# Mutating a helical minibinder against a phage protein

The starting design was an 81-residue minibinder built around two helices, and its target was a phage protein. How it sat on that target was uncertain, because the modelled chains did not settle into any reliable arrangement.

The target sequence, which may be one domain of the full protein: MNKRIKKKWSRIERLENKVAQLTAENILLTDALRNHADNIRDLDDIVKRNAQATNSRFDKLEKQVANGNTKKPFWKR

The starting binder: SKKILEKQIVELIEKQKKIFKSMMEEIDKRGKKLLKAIKSGKGAGIAFAIFFNWSKNTNKTFFILDDIFDKKLEKLLKKLS

Modelled complex:
């Protein structure tokens, strides 16, 4: 094999190995970030469901207060 | 030239790596702050709210950047083929 051709093939192989290594590292980083994003989405869903349930309980308390006395609940101040 | 395109691909992948690594490091740092507040029992509710809102905004940025890098890499790979 010609010395010039062998040097060119060595450069190409080195570039391909570098791209493969960087791509593998980026896949791991991307998967970790996606896992974090999924965990936050799940927590957001839980927070929203809990807030909806809490608001329903406050609405019921507001009706009970309005029927029995005129004081505002503290969350309406 | 093909050599210029290969350099641009390497540079793009290196840039994505730097940004996403920085995002992971910040998530870890802020997660440790939250865990510390939970263990001490002082300001855990406020610390969770700060971490949670920051994380939601950071997730939006991540998805935008992930899409941008995917599209830029696709364009460069098409020019090589």
């Amino acid at each position: 094999m010609n010395k010039r051709i062998k040097k060119k093939w060595s450069r190409i192989e080195r570039l391909e190995n570098k791209v493969a290594q960087l791509t593998a590292e980026n896949i791991l980083l991307t998967d970790a970030l996606r896992n974090h994003a999924d965990n936050i989405r799940d927590l957001d869903d839980i927070v929203k469901r809990n807030a909806q349930a809490t608001n329903s309980r406050f609405d019921k308390l507001e009706k009970q207060v309005a029927n029995g006395n005129t004081k505002k609940p503290f969350w309406k101040r | 030239s093909k050599k210029i395109l290969e350099k641009q691909i390497v540079e793009l992948i290196e840039k994505q790596k730097k940004i996403f690594k920085s995002m992971m490091e910040e998530i870890d740092k802020r997660g440790k702050k939250l865990l510390k507040a939970i263990k001490s029992g002082k300001g855990a509710g406020i610390a969770f709210a700060i971490f949670f809102n920051w994380s939601k905004n950071t997730n939006k940025t991540f998805f935008i950047l992930d899409d941008i890098f995917d599209k830029k890499l696709e364009k460069l790979l098409k020019k090589l083929s």

All the structures and outcomes described here were computed, and none reflects a measured affinity. Each variant carried a single binder mutation and was compared with the parent sequence, meaning the best design up to that point.

## F to I at position 52

Changing F to I at position 52, in the binder's second helix, left predicted affinity about where it was. The parent sequence had no dependable placement from which to read the contacts of F52, while in the variant I52 rested against the target's L43.

Isoleucine is smaller than phenylalanine but still hydrophobic, which makes it a reasonable partner for a leucine. Trading one oily side chain for another apparently offered no advantage, and F52 stayed.

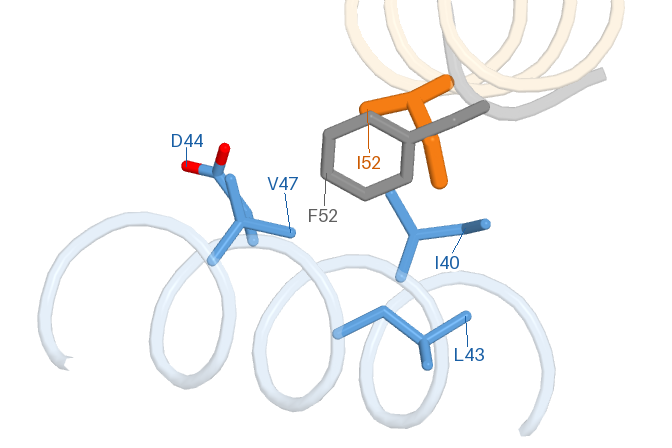
F to I at binder position 52, with the old side chain in gray, the new one in orange, and target residues I40, L43, D44 and V47 in blue. Only one of the repeated predictions is pictured each time, with dashes for its possible hydrogen bonds; the text counts only contacts that most of the models share.

## S to E at position 55

The mutation of S to E at position 55, also in the second helix, was predicted to weaken binding. Neither version of the binder could be placed on the target with confidence, so no contact explains the result.

Glutamate is longer than serine and carries a charge that is costly to bury, and either property might have counted against it. The parent sequence kept its serine.

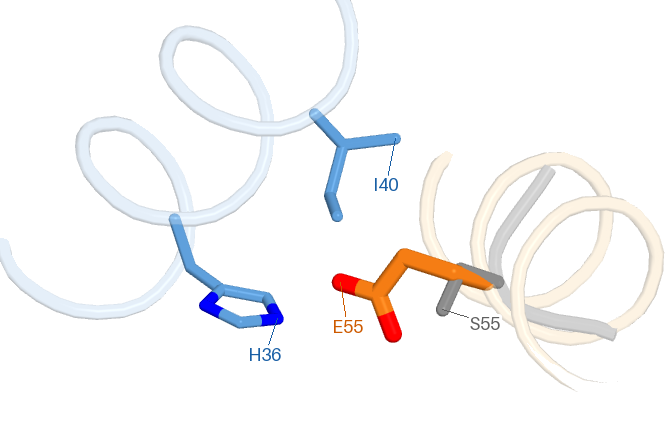
S to E at binder position 55, with the old binder laid onto the new pose beside target residues H36 and I40.

## N to A at position 53

With N to A at position 53, the modelled interface neither improved nor deteriorated appreciably. The binder's placement was unresolved both before and after the mutation.

Alanine generally suits a helix better than asparagine does, but any benefit to the second helix did not show up in the comparison. The mutation was not carried forward.

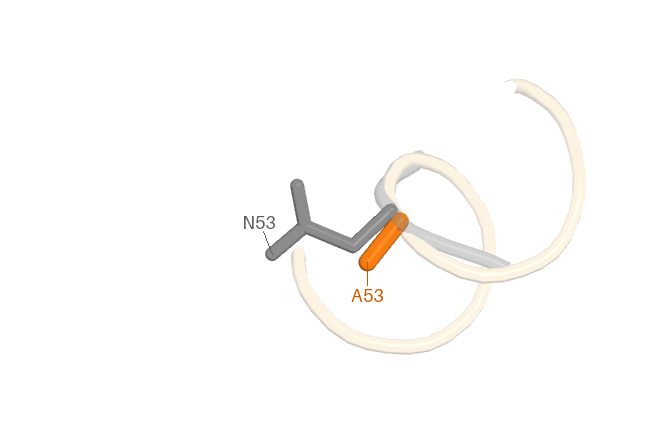
N to A at binder position 53, with no target residue near enough to be drawn.

## N to E at position 59

Predicted affinity fell when N was changed to E at position 59, further along the second helix. Once again, neither model offered trustworthy contacts to account for the difference.

The mutation replaced a compact, neutral amide with a longer acidic side chain. The position may have been sensitive to length, charge or both, although that is an inference from chemistry alone. N59 was retained.

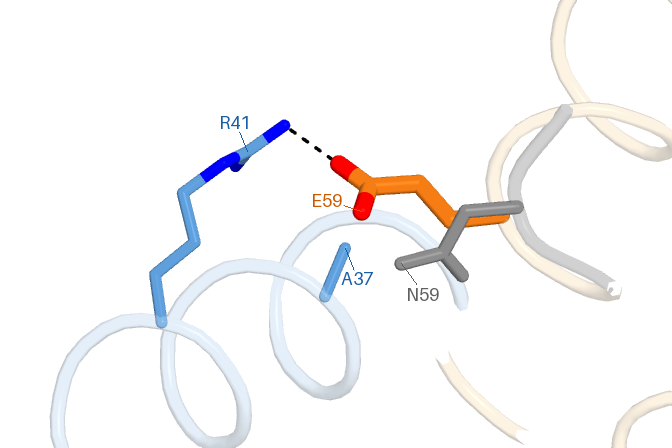
N to E at binder position 59, with the old binder superimposed on the new pose and target residues A37 and R41 shown.

## M to V at position 24

The variant with M to V at position 24, in the first helix, was predicted to bind more tightly. With methionine the binder had lacked a well-defined seat on the target. With valine it had one, and V24 nestled against the target's L29 and L33.

Those leucines lie about one helical turn apart and form a hydrophobic patch. A short, branched valine may have fitted that patch more neatly than a long, flexible methionine, letting the helices lie close together. This variant became the parent sequence.

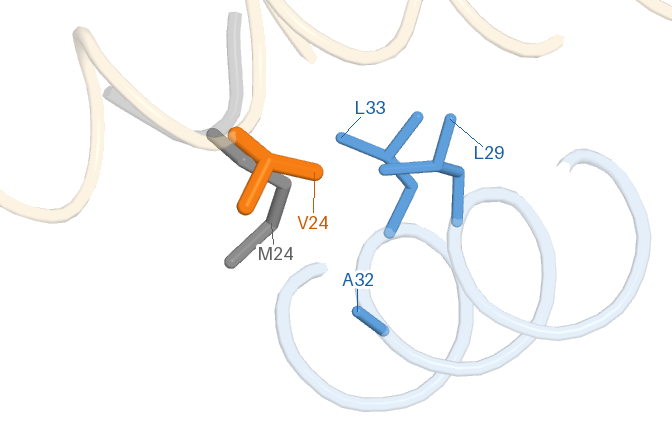
M to V at binder position 24, shown with target residues L29, A32 and L33.

## F to Y at position 20

Mutating F to Y at position 20 made little difference to predicted binding. Both rings lay against the target's L29 and L33, the same patch that the binder's V24 touched. Elsewhere, binder E6 gained a salt bridge with target R11, and binder S55 came up against target H36.

Tyrosine preserves the aromatic ring, which probably explains why it was tolerated. The added contacts brought no clear net gain, so the parent sequence kept F20.

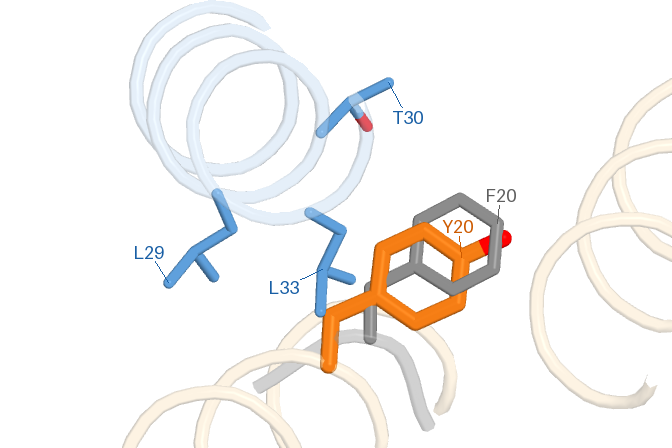
F to Y at binder position 20, alongside target residues L29, T30 and L33.

## N to W at position 59

The modelled interface deteriorated sharply with N to W at position 59. In the parent sequence, N59 sat against the target's A37. With tryptophan there, the binder no longer had a reliable placement.

Alanine's tiny side chain lets a neighboring helix approach closely, which may have left no room for a bulky indole ring. Glutamate had also been unfavorable here in the starting design, and both results fit a position with limited space. Asparagine stayed.

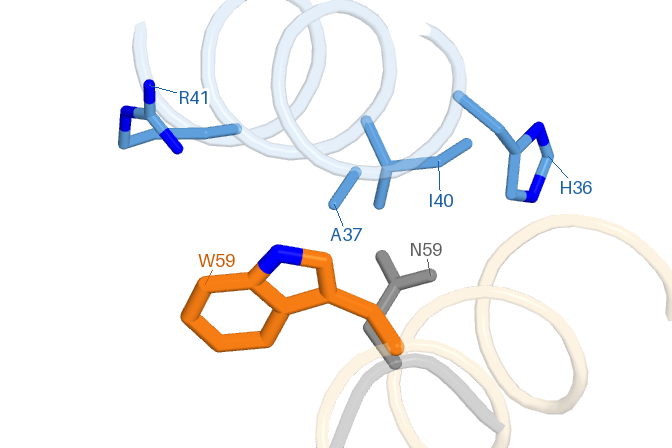
N to W at binder position 59, with the variant laid onto the earlier design's pose near target residues H36, A37, I40 and R41.

## F to D at position 62

Changing F to D at position 62 was predicted to weaken binding greatly. The phenylalanine had reached from the second helix to the target's T30, L33 and R34, whereas the aspartate variant could not be positioned with any certainty.

A broad ring can cover a leucine along with the nonpolar parts of threonine and arginine. Aspartate offers little such surface, and it would probably have put a charge beside the target's L33. Any attraction to the target's R34 seems not to have compensated, and the mutation was dropped.

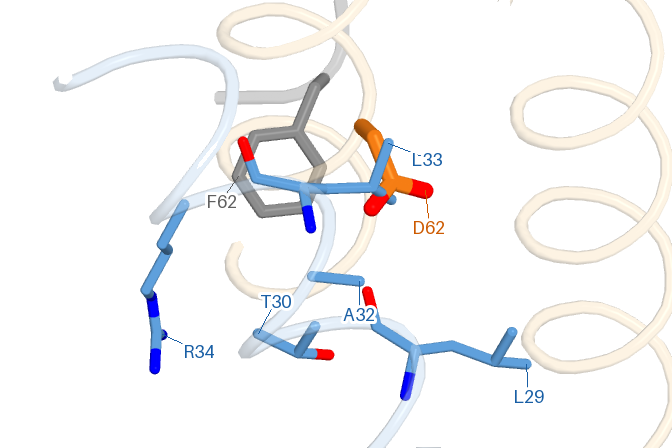
F to D at binder position 62, with the variant overlaid on the earlier design's pose among target residues L29, T30, A32, L33 and R34.

## M to G at position 23

Predicted affinity fell steeply after M was changed to G at position 23. M23 had pressed against the target's L33, and without it the arrangement of the two chains became uncertain.

Glycine has no side chain to offer a leucine, and its flexibility tends to destabilize helices. The variant could therefore have lost both a hydrophobic contact and some of the first helix's rigidity. The parent sequence was left as it was.

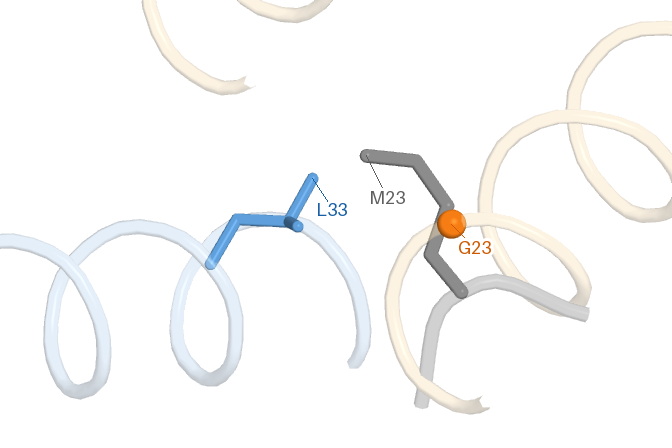
M to G at binder position 23, next to target residue L33.

## F to W at position 63

The variant carrying F to W at position 63 was predicted to bind more weakly. F63 had touched the target's A37, and W63 kept that contact while also reaching the target's R34.

The contacts alone do not explain the decline. The larger ring may have fitted awkwardly between closely spaced helices, since touching more of a target does not guarantee a better fit. F63 remained in place.

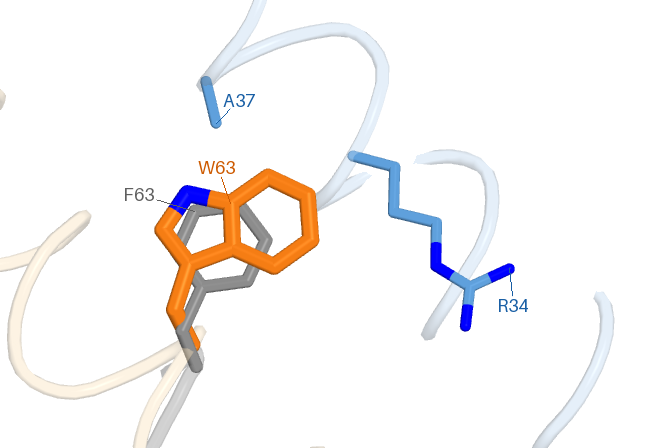
F to W at binder position 63, shown with target residues R34 and A37.

## M to E at position 23

With M to E at position 23, the modelled interface deteriorated severely. Where methionine had met the target's L33, glutamate left the binder without a dependable docking position.

Glutamate is similar in length to methionine and is comfortable in a helix, so backbone flexibility is unlikely to explain both this result and the glycine one. The simpler inference is that the target's L33 needed a hydrophobic partner here, which neither replacement supplied. M23 was kept.

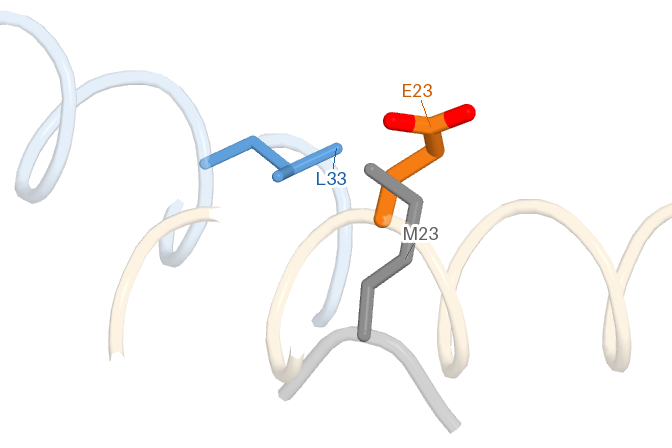
M to E at binder position 23, with target residue L33 in view.

## F to V at position 62

Mutating F to V at position 62 lowered predicted affinity. The ring's contacts with the target's T30, L33 and R34 gave way to a model too uncertain to read.

The penalty was smaller than it had been for aspartate. That order suggests that hydrophobic character helped at this position but was not sufficient, perhaps because valine lacked the reach and flat surface of phenylalanine. The parent sequence retained F62.

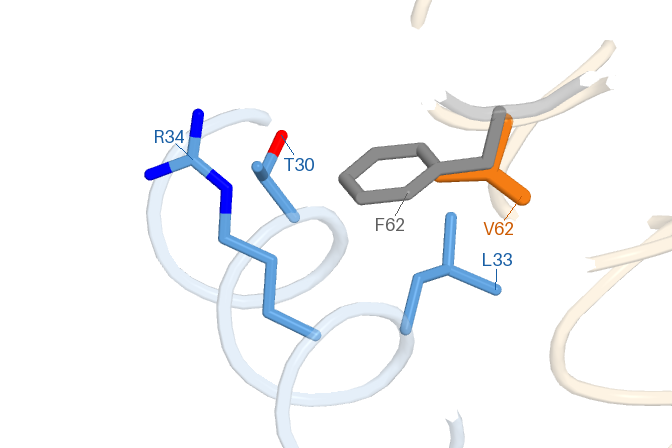
F to V at binder position 62, beside target residues T30, L33 and R34.

## I to L at position 13

The mutation of I to L at position 13, in the first helix, was predicted to strengthen binding. I13 had leaned on the target's L22 and made a backbone hydrogen bond with the target's N26. L13 preserved both interactions and also reached the target's V19.

Other contacts shifted too. Binder I9 met target V19 and binder S55 met target H36, while binder E6 moved close to the similarly charged target E16.

Leucine has the same atoms as isoleucine but branches further from the backbone and favors helices more. That shape may have suited the target's V19 and L22 patch well enough to outweigh any new repulsion. L13 joined V24 in the parent sequence.

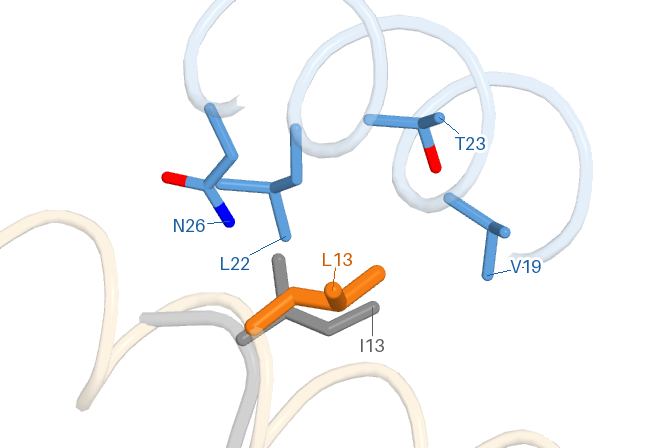
I to L at binder position 13, shown with target residues V19, L22, T23 and N26.

## K to E at position 3

Predicted affinity rose with K to E at position 3, near the beginning of the first helix. The lysine had only grazed the target's L15, whereas the glutamate formed a salt bridge with the target's R11. Binder E6 also came into direct contact with target E16.

This end of the target is rich in lysine and arginine. Reversing the charge probably turned a poorly matched residue into a complementary one, and the mutation was carried forward with L13 and V24.

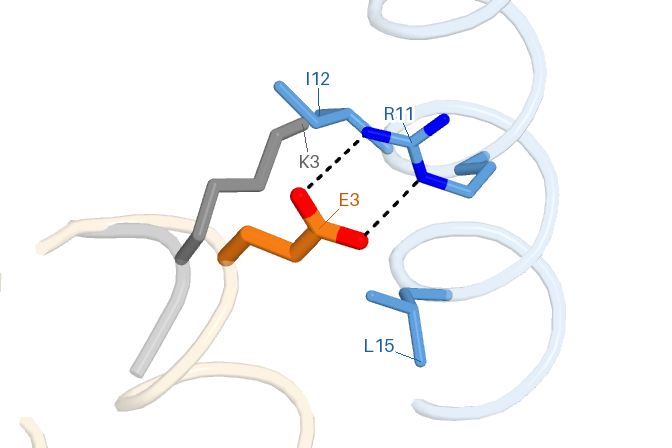
K to E at binder position 3, alongside target residues R11, I12 and L15.

## F to M at position 52

The variant with F to M at position 52 was predicted to bind about as tightly as the parent sequence. Methionine lay against the same target residues as phenylalanine had: I40, L43 and D44. Elsewhere, the binder's F20, F48 and F51 picked up contacts with the target's T30, V47 and I40 respectively, while binder S55 stopped packing against target H36.

Together with the earlier isoleucine result, this suggests that position 52 accepted hydrophobic side chains of several shapes. With no clear gain, F52 stayed.

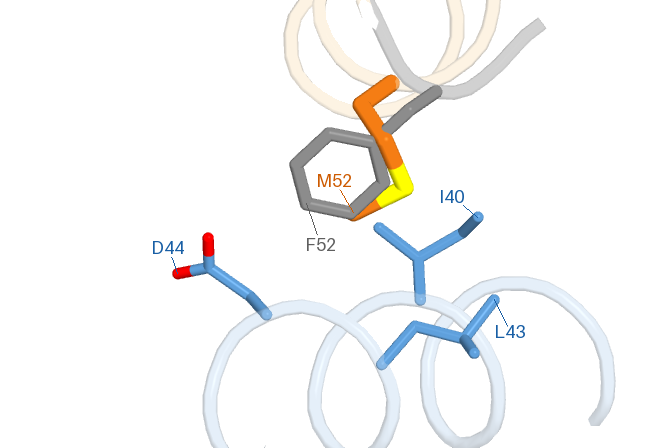
F to M at binder position 52, near target residues I40, L43 and D44.

## F to Y at position 51

Predicted affinity held roughly steady after F was changed to Y at position 51. Either ring rested on the target's H36, although the variant lost the packing between that histidine and the binder's S55.

The shared aromatic ring probably did the same job in both designs, with the hydroxyl adding no evident benefit. The mutation was not adopted.

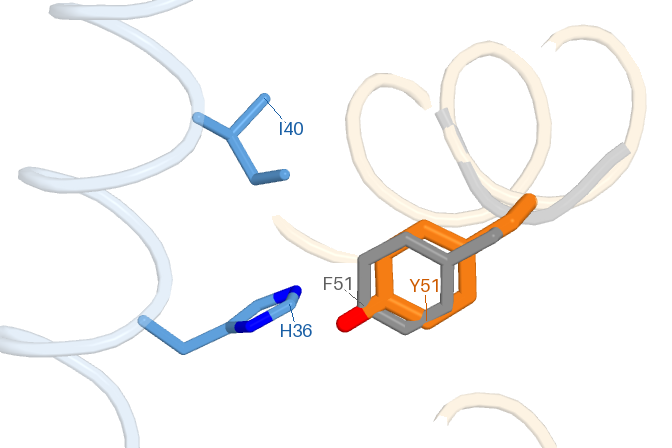
F to Y at binder position 51, shown with target residues H36 and I40.

## The resulting design

The best design overall combined K to E at position 3, I to L at position 13 and M to V at position 24. Its modelled interface was far better than the starting design's and was predicted with confidence.

Its sequence: SKEILEKQIVELLEKQKKIFKSMVEEIDKRGKKLLKAIKSGKGAGIAFAIFFNWSKNTNKTFFILDDIFDKKLEKLLKKLS

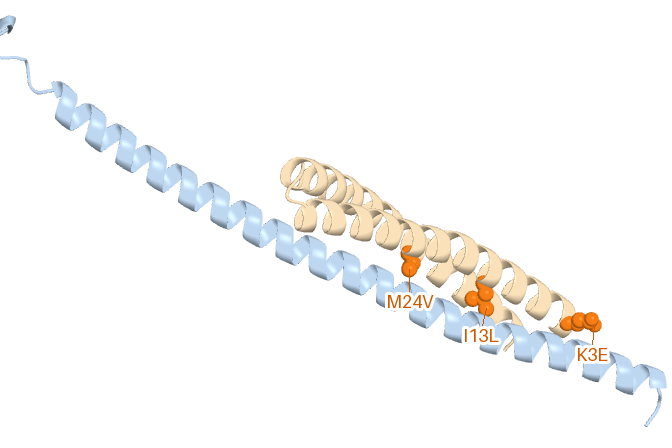
The whole final complex, with the target in pale blue, the binder in pale orange, and the side chains that differ from the start as orange spheres.

## What this target wants from a binder

The predictions favored a long hydrophobic face laid along the target's helical surface. On the binder's first helix, leucine at position 13 covered the target's V19 and L22, supported by the binder's I9. Further along, the target's L29 and L33 were best served by a ring at binder position 20, hydrophobic methionine at 23 and compact valine at 24.

On the second helix, the predictions favored phenylalanine at position 62, spanning the target's T30, L33 and R34, and phenylalanine at 63 against the target's A37. Small, neutral residues were preferred at 55 and 59, where serine hydrogen-bonded to the target's H36 and asparagine met its A37. There was more freedom at 51, which accepted either aromatic residue tested, and at 52, where different hydrophobic side chains could face the target's L43.

Polar contacts bordered this core. Glutamate was favored at binder position 3, opposite the target's R11. The final model also paired the binder's K2, K17 and D66 with the target's E16, E25 and R34 respectively, and binder Q16 hydrogen-bonded to target N26, although no variant tested those positions.

The predictions argued most strongly against glycine or glutamate at binder position 23, aspartate at 62 and tryptophan at 59. They also disfavored glutamate at 55 or 59, valine at 62 and tryptophan at 63. Overall, they favored keeping the target's L33 well covered with hydrophobic side chains and avoiding extra bulk opposite its A37.